# Tuning an antibody against a helix-turn-helix regulator

The target is a helix-turn-helix transcriptional regulator from Actinomycetes, or possibly one domain of it: MKATRVTNTIRAQRFAHGEMTQAELARRIGVSRQTVIAIEQGRYSPSLEMAFQIAQVFGVPLDSVFQYAAARTGGSDSDDTSNGNGNGTGTGTEGEVT

The starting binder is an antibody Fv, with a heavy and a light chain: VH: QVQLQESGPGLVKPSETLSLTCTVSGFSVTSYSVHWVRQAPGKGLEWLGVIDTQEVTDYNTPFTSRLTISVDTSKNQFSLKLSSVTAADTAVYYCAREIGIDIEHWGQGTLVTVSS VL: EIVLTQSPDFQSVTPKEKVTITCRASQSVNMLLHWYQQKPDQSPKLLIKHADTLASGIPSRFSGSGSGTDFTLTINSLEAEDAATYYCQQVFLDPLTFGQGTKLEIK

Computed backbone of the complex, before any changes:
Amino acid sequence: MKATRVTNTIRAQRFAHGEMTQAELARRIGVSRQTVIAIEQGRYSPSLEMAFQIAQVFGVPLDSVFQYAAARTGGSDSDDTSNGNGNGTGTGTEGEVT
Amino acid sequence: QVQLQESGPGLVKPSETLSLTCTVSGFSVTSYSVHWVRQAPGKGLEWLGVIDTQEVTDYNTPFTSRLTISVDTSKNQFSLKLSSVTAADTAVYYCAREIGIDIEHWGQGTLVTVSS
Amino acid sequence: EIVLTQSPDFQSVTPKEKVTITCRASQSVNMLLHWYQQKPDQSPKLLIKHADTLASGIPSRFSGSGSGTDFTLTINSLEAEDAATYYCQQVFLDPLTFGQGTKLEIK
Repeated sequence: MKATRVTNTIRAQRFAHGEMTQAELARRIGVSRQTVIAIEQGRYSPSLEMAFQIAQVFGVPLDSVFQYAAARTGGSDSDDTSNGNGNGTGTGTEGEVT
Repeated sequence: QVQLQESGPGLVKPSETLSLTCTVSGFSVTSYSVHWVRQAPGKGLEWLGVIDTQEVTDYNTPFTSRLTISVDTSKNQFSLKLSSVTAADTAVYYCAREIGIDIEHWGQGTLVTVSS
Repeated sequence: EIVLTQSPDFQSVTPKEKVTITCRASQSVNMLLHWYQQKPDQSPKLLIKHADTLASGIPSRFSGSGSGTDFTLTINSLEAEDAATYYCQQVFLDPLTFGQGTKLEIK
């Protein structure tokens, strides 16, 4: 129905891992090639289990593959280096303004 | 204008190989994935497989040992071969172009009858 | 393999009526379901893509809805030219599968 606000770096990860095709990624995680295309395009947010499966194919942490755009924008005030702020938002938002 | 046209023999004997060509115009075979789908007379649609823009194929499970989908870039054509056919392979065969995740442009189909 | 079960198998309907056809998947396919129309002796024609998006050139009397396992195709004011067989297709898991079809006849 709606495009997801979860962004991903799957295309970049595939390139870095032997230029893996969408078909090969689909085979490894047990879905159709159409599903991989839809995830990359942001039409479909995978289940949590599937998101971990994708990260496992690339051998990287989940937040290296998938990000939530609001979480990136919320990180701009997050310098809490010494006093145990347990919320280290995973990614910073750079200067995309609108 | 995008067009796909299936062609091949209308009659194939049991145990032989069914060979079909999908001739396309209005696009390059290197730019779009193409699916093959068949329909037995009076029955529903059955997905056979796909070839993508990197010539990687994927086949429906019952056909993995008998089906070959290929592309000839010099002729701008796709091909399907199905070996060891039986009467159960009698169907109209379609090729169809994928756009994104959509199977959008279909050929007219060609009937193949398997009979002795 | 994901089985798609359509309901009804056959329906005879009067023009201008609202028609609803359902497709139930044996497991979730999220929004990755398409609808096709096939008239006698013609190839299938893409009608609805990704559950709810009208394909190019398709009249607005057609609509799709649903996600997960339960999907609906609706024709709001049936026209005589809508006499056809309708198929759902999932593209979430391989092999890609179609429903068994729903044949509409128009009085």

The site on the target includes Ala23, Arg33, Gln34, Thr35, Ile37, Ala38 and Met50 in helices, along with Met1, Gly30, Val31, Ser32, Arg43 and Tyr44 in loops. Binder residues are labelled heavy or light and numbered sequentially along each chain.

All structures and outcomes here are computed predictions that no experiment has verified. Each design makes one change to the baseline, meaning the best design so far.

## 1. Aspartate in place of heavy Ser33

With aspartate in place of heavy Ser33, the binder's predicted affinity falls sharply. The serine, in CDR-H1, only grazes target Arg33. An acid beside an arginine sounds attractive, but the variant cannot be placed reliably on the target, so there are no new contacts to explain the loss.

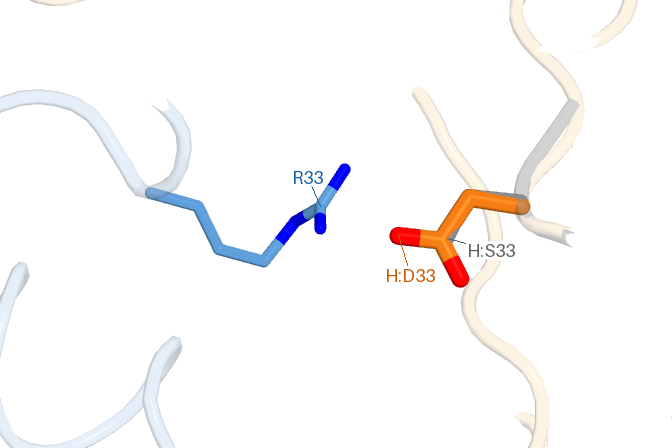
Aspartate (orange) in place of heavy Ser33 (gray) beside target Arg33 (blue), with the variant laid onto the baseline's pose. Each close-up shows one of several predicted models, with close polar atoms joined by dashes; a bond that most other predictions lack is treated as absent in the text.

## 2. Lysine in place of light Leu93

Versus the baseline, the variant with lysine in place of light Leu93 is predicted to be about as good a binder. The CDR-L3 leucine rests against target Val31, while lysine only brushes target Gly30, Val31 and Ser32. The leucine's packing seems to be worth little, though the baseline keeps it.

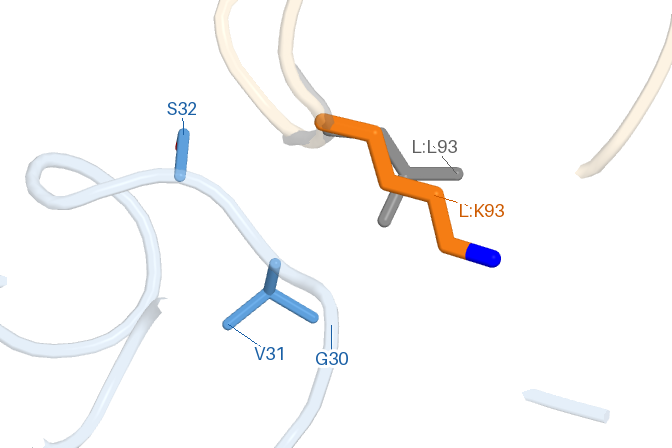
Lysine in place of light Leu93, with target Gly30, Val31 and Ser32.

## 3. Glutamine in place of light Phe92

Glutamine in place of light Phe92 produces much looser predicted binding. This CDR-L3 phenylalanine lies against target Thr35, Tyr44 and Met50, while its backbone hydrogen-bonds to target Ser32 and Thr35. The variant has no dependable bound arrangement. A flexible, polar amide is probably a poor substitute for a ring on this largely nonpolar patch.

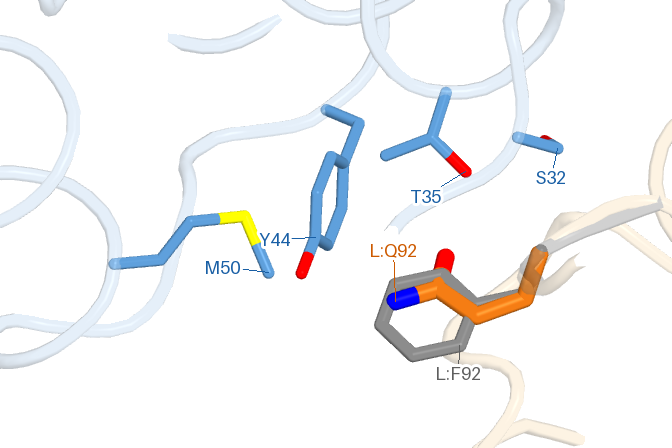
Glutamine in place of light Phe92, laid onto the baseline's pose, with target Ser32, Thr35, Tyr44 and Met50.

## 4. Tyrosine in place of light Leu96

With tyrosine in place of light Leu96, the computed affinity falls. The CDR-L3 leucine sits just within reach of target Ser32 and Gln34. There may be too little room for a larger, rigid ring, but the variant's placement is too uncertain to confirm that.

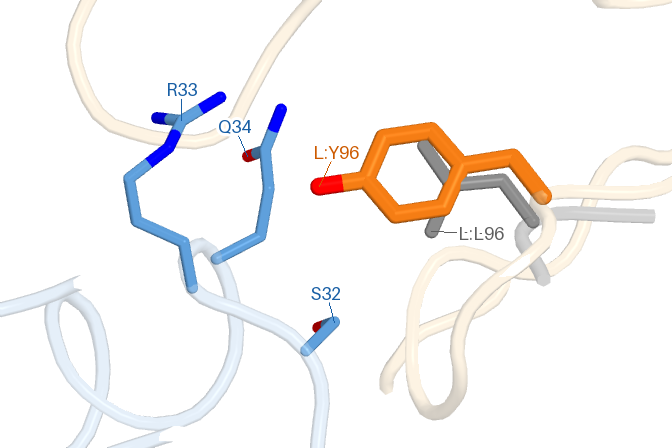
Tyrosine in place of light Leu96, with target Ser32, Arg33 and Gln34.

## 5. Arginine in place of heavy Ile101

The variant with arginine in place of heavy Ile101 is expected to be a far weaker binder than the baseline. From CDR-H3, the isoleucine presses against a target helix at Gln34, Ile37 and Ala38. No convincing complex emerges with arginine. A long, charged side chain likely suits this surface badly, especially with target Arg43 nearby.

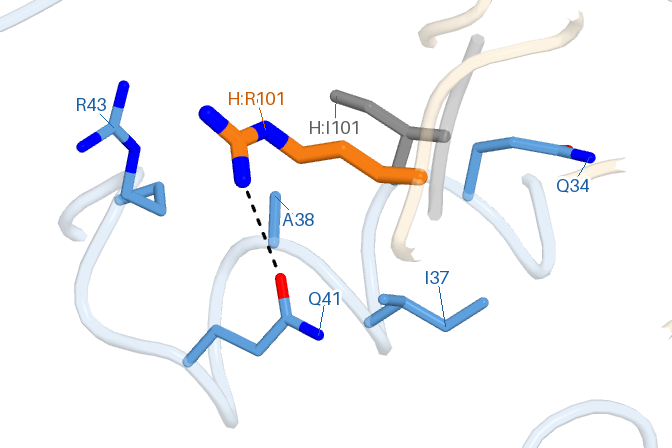
Arginine in place of heavy Ile101, with target Gln34, Ile37, Ala38, Gln41 and Arg43.

## 6. Isoleucine in place of light Val91

Isoleucine in place of light Val91 produces tighter predicted binding, and this design becomes the baseline. Both residues, in CDR-L3, sit against target Gln34 and hydrogen-bond to target Ser32 through the backbone.

Elsewhere, light Asn30 gains a hydrogen bond to target Tyr44, heavy His35 and Glu98 lose theirs to target Gln34, and light Leu32 leaves target Ala38. The extra carbon may fill space better, but this mixed exchange does not clearly explain the gain.

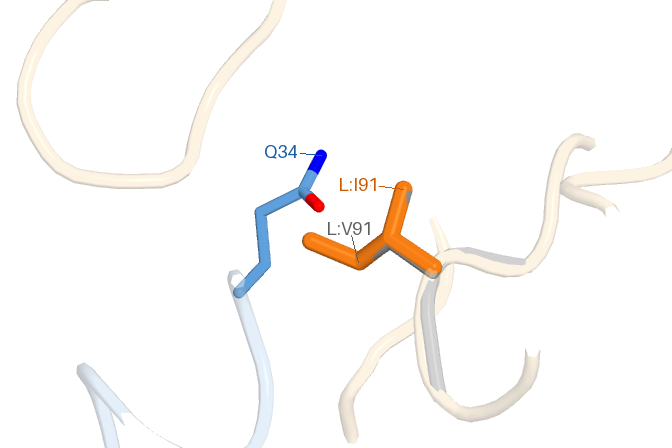
Isoleucine in place of light Val91 beside target Gln34, with the earlier binder laid onto the new pose.

## 7. Aspartate in place of heavy Ser33

With aspartate in place of heavy Ser33, now on the new baseline, predicted affinity drops steeply. Where serine hardly reaches target Arg33, aspartate forms a salt bridge with it. Heavy Glu98 also regains its hydrogen bond to target Gln34, while heavy Val56 loses target Ala23.

Heavy Asp52 and Glu98 are already beside that arginine, so another acid may cost more in repulsion and lost hydration than its bridge repays. That would fit design 1 too.

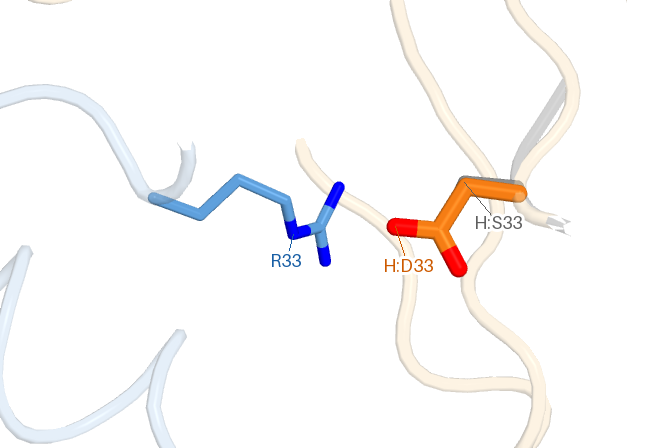
Aspartate in place of heavy Ser33, with target Arg33.

## 8. Leucine in place of heavy His35

Versus the baseline, the variant with leucine in place of heavy His35 is modelled as the weaker binder. The CDR-H1 histidine lightly touches target Arg33 and Gln34, and leucine skims only the latter. The whole binder shifts: heavy Glu98 and light Leu96 gain contact with target Gln34, while heavy Asp52 and Val56 slip off target Arg33 and Ala23, respectively. The histidine may help set the binding angle.

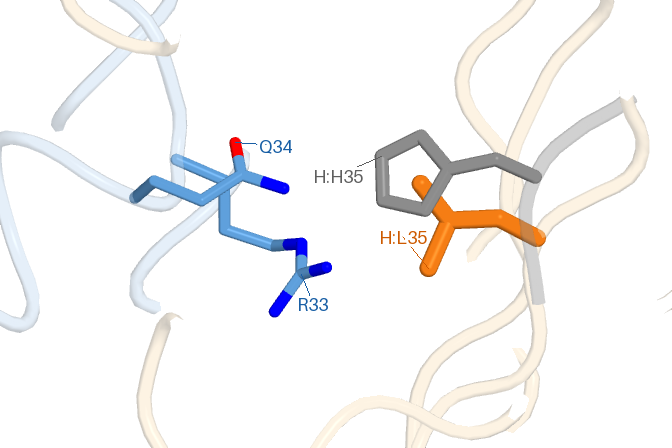
Leucine in place of heavy His35, with target Arg33 and Gln34.

## 9. Lysine in place of heavy Ile101

Lysine in place of heavy Ile101 produces far looser computed binding. The baseline's isoleucine nestles against target Gln34 and Ile37, whereas the lysine variant finds no trustworthy position. Together with design 5, this suggests that the helix face disfavors long, positively charged side chains.

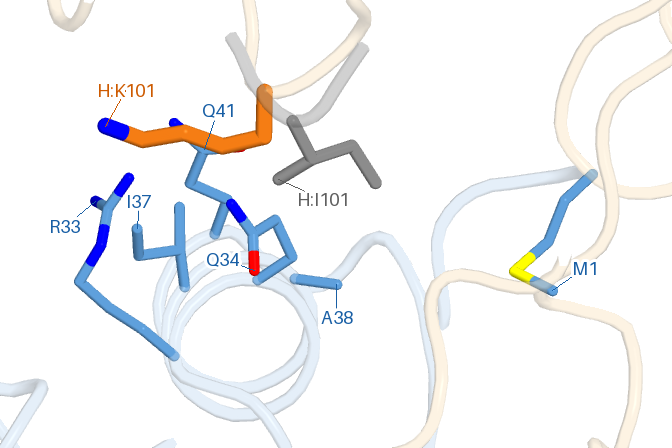
Lysine in place of heavy Ile101, with target residues including Gln34, Ile37 and Ala38.

## 10. Aspartate in place of light Asn30

With aspartate in place of light Asn30, predicted affinity stays about where it was, and the change is not kept. This CDR-L1 position loses its hydrogen bond to target Tyr44 but still leans on that residue, which light Leu32 now contacts too. Either the bond matters little or the new packing offsets it.

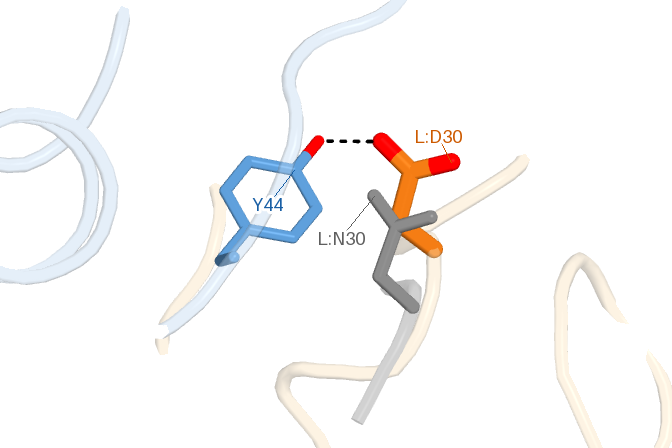
Aspartate in place of light Asn30, with target Tyr44.

## 11. Valine in place of heavy Ile101

The variant with valine in place of heavy Ile101 is expected to bind about as well as the baseline. Valine keeps the contacts with target Gln34 and Ile37 and adds target Ala38. It is one carbon smaller but still branched and nonpolar, which seems to be what counts. Isoleucine stays in the baseline.

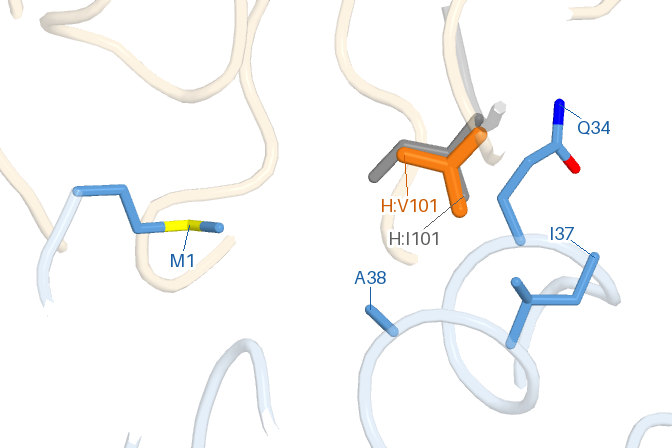
Valine in place of heavy Ile101, with target Met1, Gln34, Ile37 and Ala38.

## 12. Serine in place of light Leu93

Serine in place of light Leu93 produces tighter modelled binding and is carried forward. It trades the leucine's packing against target Val31 for a hydrogen bond to the backbone of target Gly30. Light Phe92 picks up target Val31 and leaves target Tyr44, which gains contact with light Leu32 but loses its hydrogen bond to light Asn30.

Since lysine made little difference here, removing leucine is apparently not enough. A small polar side chain may fit this target loop more closely.

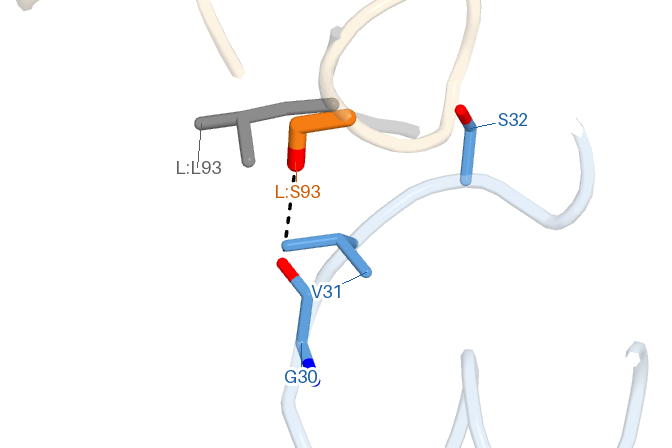
Serine in place of light Leu93, with target Gly30, Val31 and Ser32.

## 13. Aspartate in place of heavy Glu98

With aspartate in place of heavy Glu98, the computed affinity falls a long way. The CDR-H3 glutamate forms a salt bridge with target Arg33 and lies along target Gln34, whereas aspartate only hydrogen-bonds to that glutamine. Heavy Asp52 takes up a bridge to the arginine and heavy Ile101 reaches target Ala38, without making up the loss. The charge is unchanged, so side-chain length probably matters.

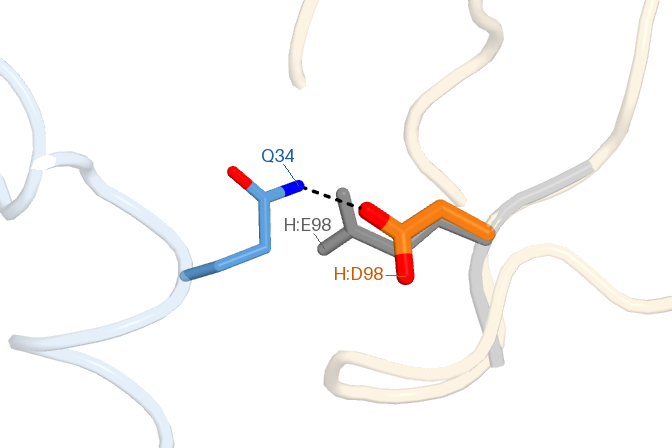
Aspartate in place of heavy Glu98 beside target Gln34, with the earlier binder laid onto the new pose.

## 14. Asparagine in place of heavy Ile101

Versus the baseline, the variant with asparagine in place of heavy Ile101 is predicted to be much the weaker binder. Isoleucine here contacts target Gln34, Ile37 and Arg43. Asparagine still meets the first two and adds hydrogen bonds to target Arg43 and the target Gln34 backbone, while heavy Glu98 loses its packing against that glutamine. Burying an amide means stripping away its water, and the new bonds probably do not cover that cost.

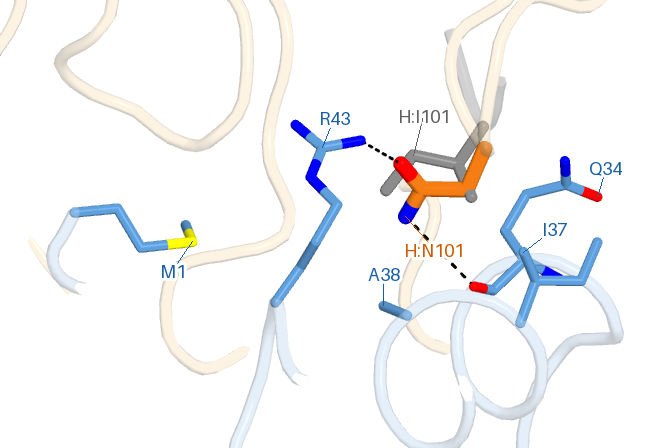
Asparagine in place of heavy Ile101, with target residues including Gln34, Ile37 and Arg43.

## 15. Threonine in place of light Phe92

Threonine in place of light Phe92 produces far looser predicted binding. The backbone hydrogen bonds to target Ser32 and Thr35 survive, but the ring's contacts with target Val31, Thr35 and Met50 vanish. This separates the residue's two jobs and, in line with design 3, suggests that its large nonpolar side chain contributes heavily.

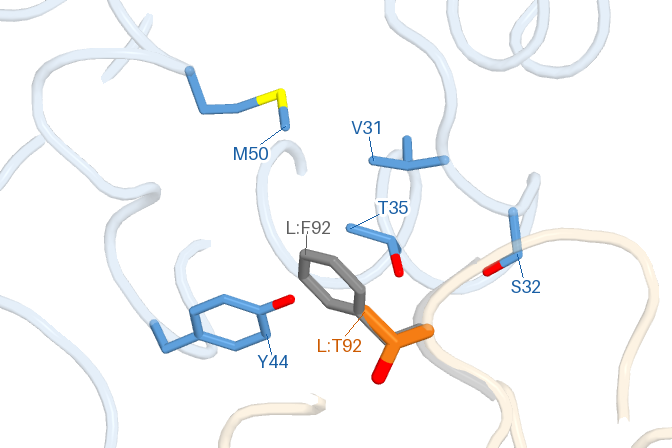
Threonine in place of light Phe92, with target Val31, Ser32, Thr35, Tyr44 and Met50.

## 16. Asparagine in place of light Asp94

With asparagine in place of light Asp94, predicted affinity rises, and the change joins the baseline. Both CDR-L3 residues rest against target Ser32, so the contacts do not explain the gain. One possibility is that a neutral amide is easier to shield from water than an acid with no positive partner on the target.

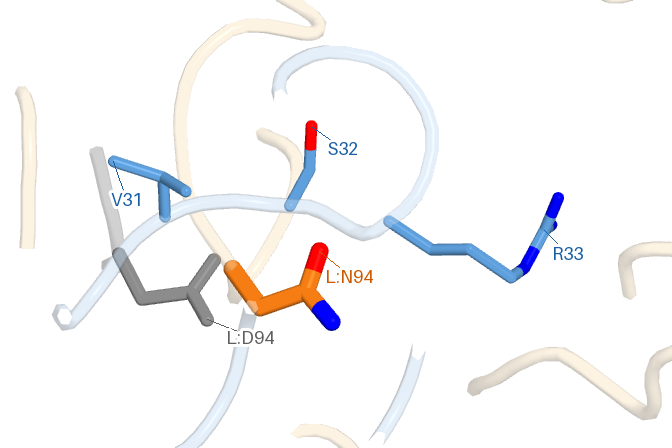
Asparagine in place of light Asp94, with target Val31, Ser32 and Arg33.

## 17. Glutamate in place of heavy Val56

The variant with glutamate in place of heavy Val56 is modelled as roughly the baseline's equal, and is not kept. The CDR-H2 valine touches target Ala23. Glutamate preserves that contact, reaches target Thr21 and forms a salt bridge with target Arg27. Such bridges often add little at the edge of an interface, where water competes for both charges, and that may apply here.

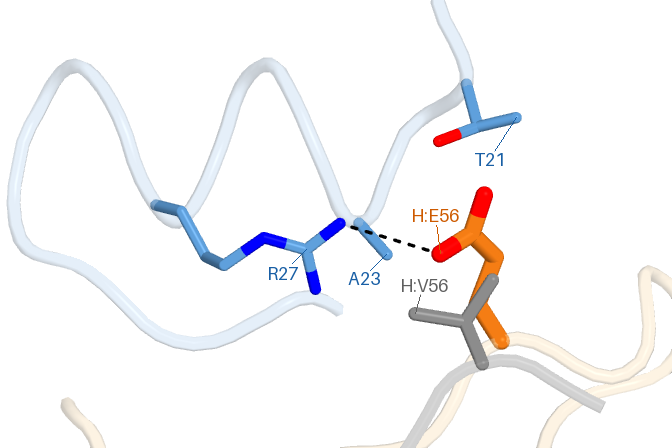
Glutamate in place of heavy Val56, with target Thr21, Ala23 and Arg27.

## 18. Aspartate in place of heavy Glu98

Aspartate in place of heavy Glu98, tried on the updated baseline, produces much looser computed binding. This time it keeps both the salt bridge to target Arg33 and the hydrogen bond to target Gln34, but loses the glutamate's packing against the latter. Heavy His35 gains a hydrogen bond to target Gln34, heavy Ile101 gains target Ala38, and heavy Val56 loses target Ala23.

The missing packing is shared with design 13, so glutamate's extra carbon seems to matter even when the bridge survives.

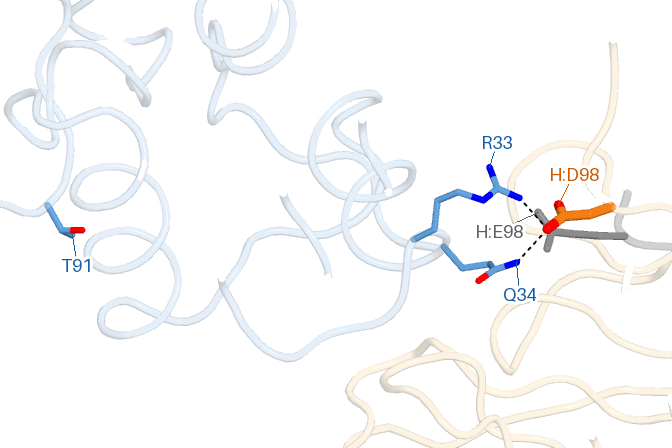
Aspartate in place of heavy Glu98, with target residues including Arg33 and Gln34.

## The resulting binder

The best design overall is design 16: VH: QVQLQESGPGLVKPSETLSLTCTVSGFSVTSYSVHWVRQAPGKGLEWLGVIDTQEVTDYNTPFTSRLTISVDTSKNQFSLKLSSVTAADTAVYYCAREIGIDIEHWGQGTLVTVSS VL: EIVLTQSPDFQSVTPKEKVTITCRASQSVNMLLHWYQQKPDQSPKLLIKHADTLASGIPSRFSGSGSGTDFTLTINSLEAEDAATYYCQQIFSNPLTFGQGTKLEIK

It carries isoleucine in place of light Val91, serine in place of light Leu93 and asparagine in place of light Asp94, all in CDR-L3. It is predicted to bind far better than the start, though confidence in its modelled interface is only moderate.

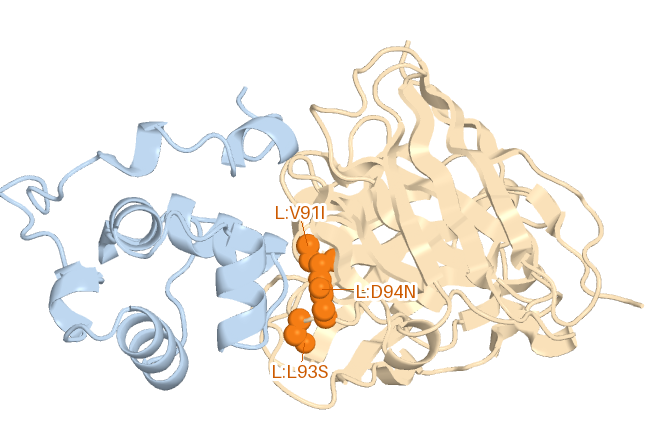
The final complex, with the target in pale blue, the binder in pale orange and the changed side chains as orange spheres.

## What this target wants

The predictions favor three anchors. Light position 92 needs a large nonpolar side chain such as phenylalanine against target Val31, Thr35 and Met50, with its backbone bonded to target Ser32 and Thr35. Heavy position 98 needs the length of glutamate to pair with target Arg33 while lying along target Gln34. Heavy position 101 needs a branched, nonpolar residue, isoleucine or valine, against target Gln34 and Ile37.

Around light Phe92, the predictions favor isoleucine at light 91, a small polar serine at light 93 and a neutral asparagine at light 94. The serine's hydrogen bond to target Gly30 is absent from the final model, where it rests against target Val31, so that bond may not be the source of its benefit. Light 30 and heavy 56 each tolerate an acid without gaining from it.

The changes to avoid are charged or polar residues at heavy 101, smaller polar ones at light 92, aspartate at heavy 33 or 98, leucine at heavy 35 and tyrosine at light 96. In these models, a new salt bridge or hydrogen bond is no guarantee of tighter binding, and preserving the anchors' close fit is the safer guide.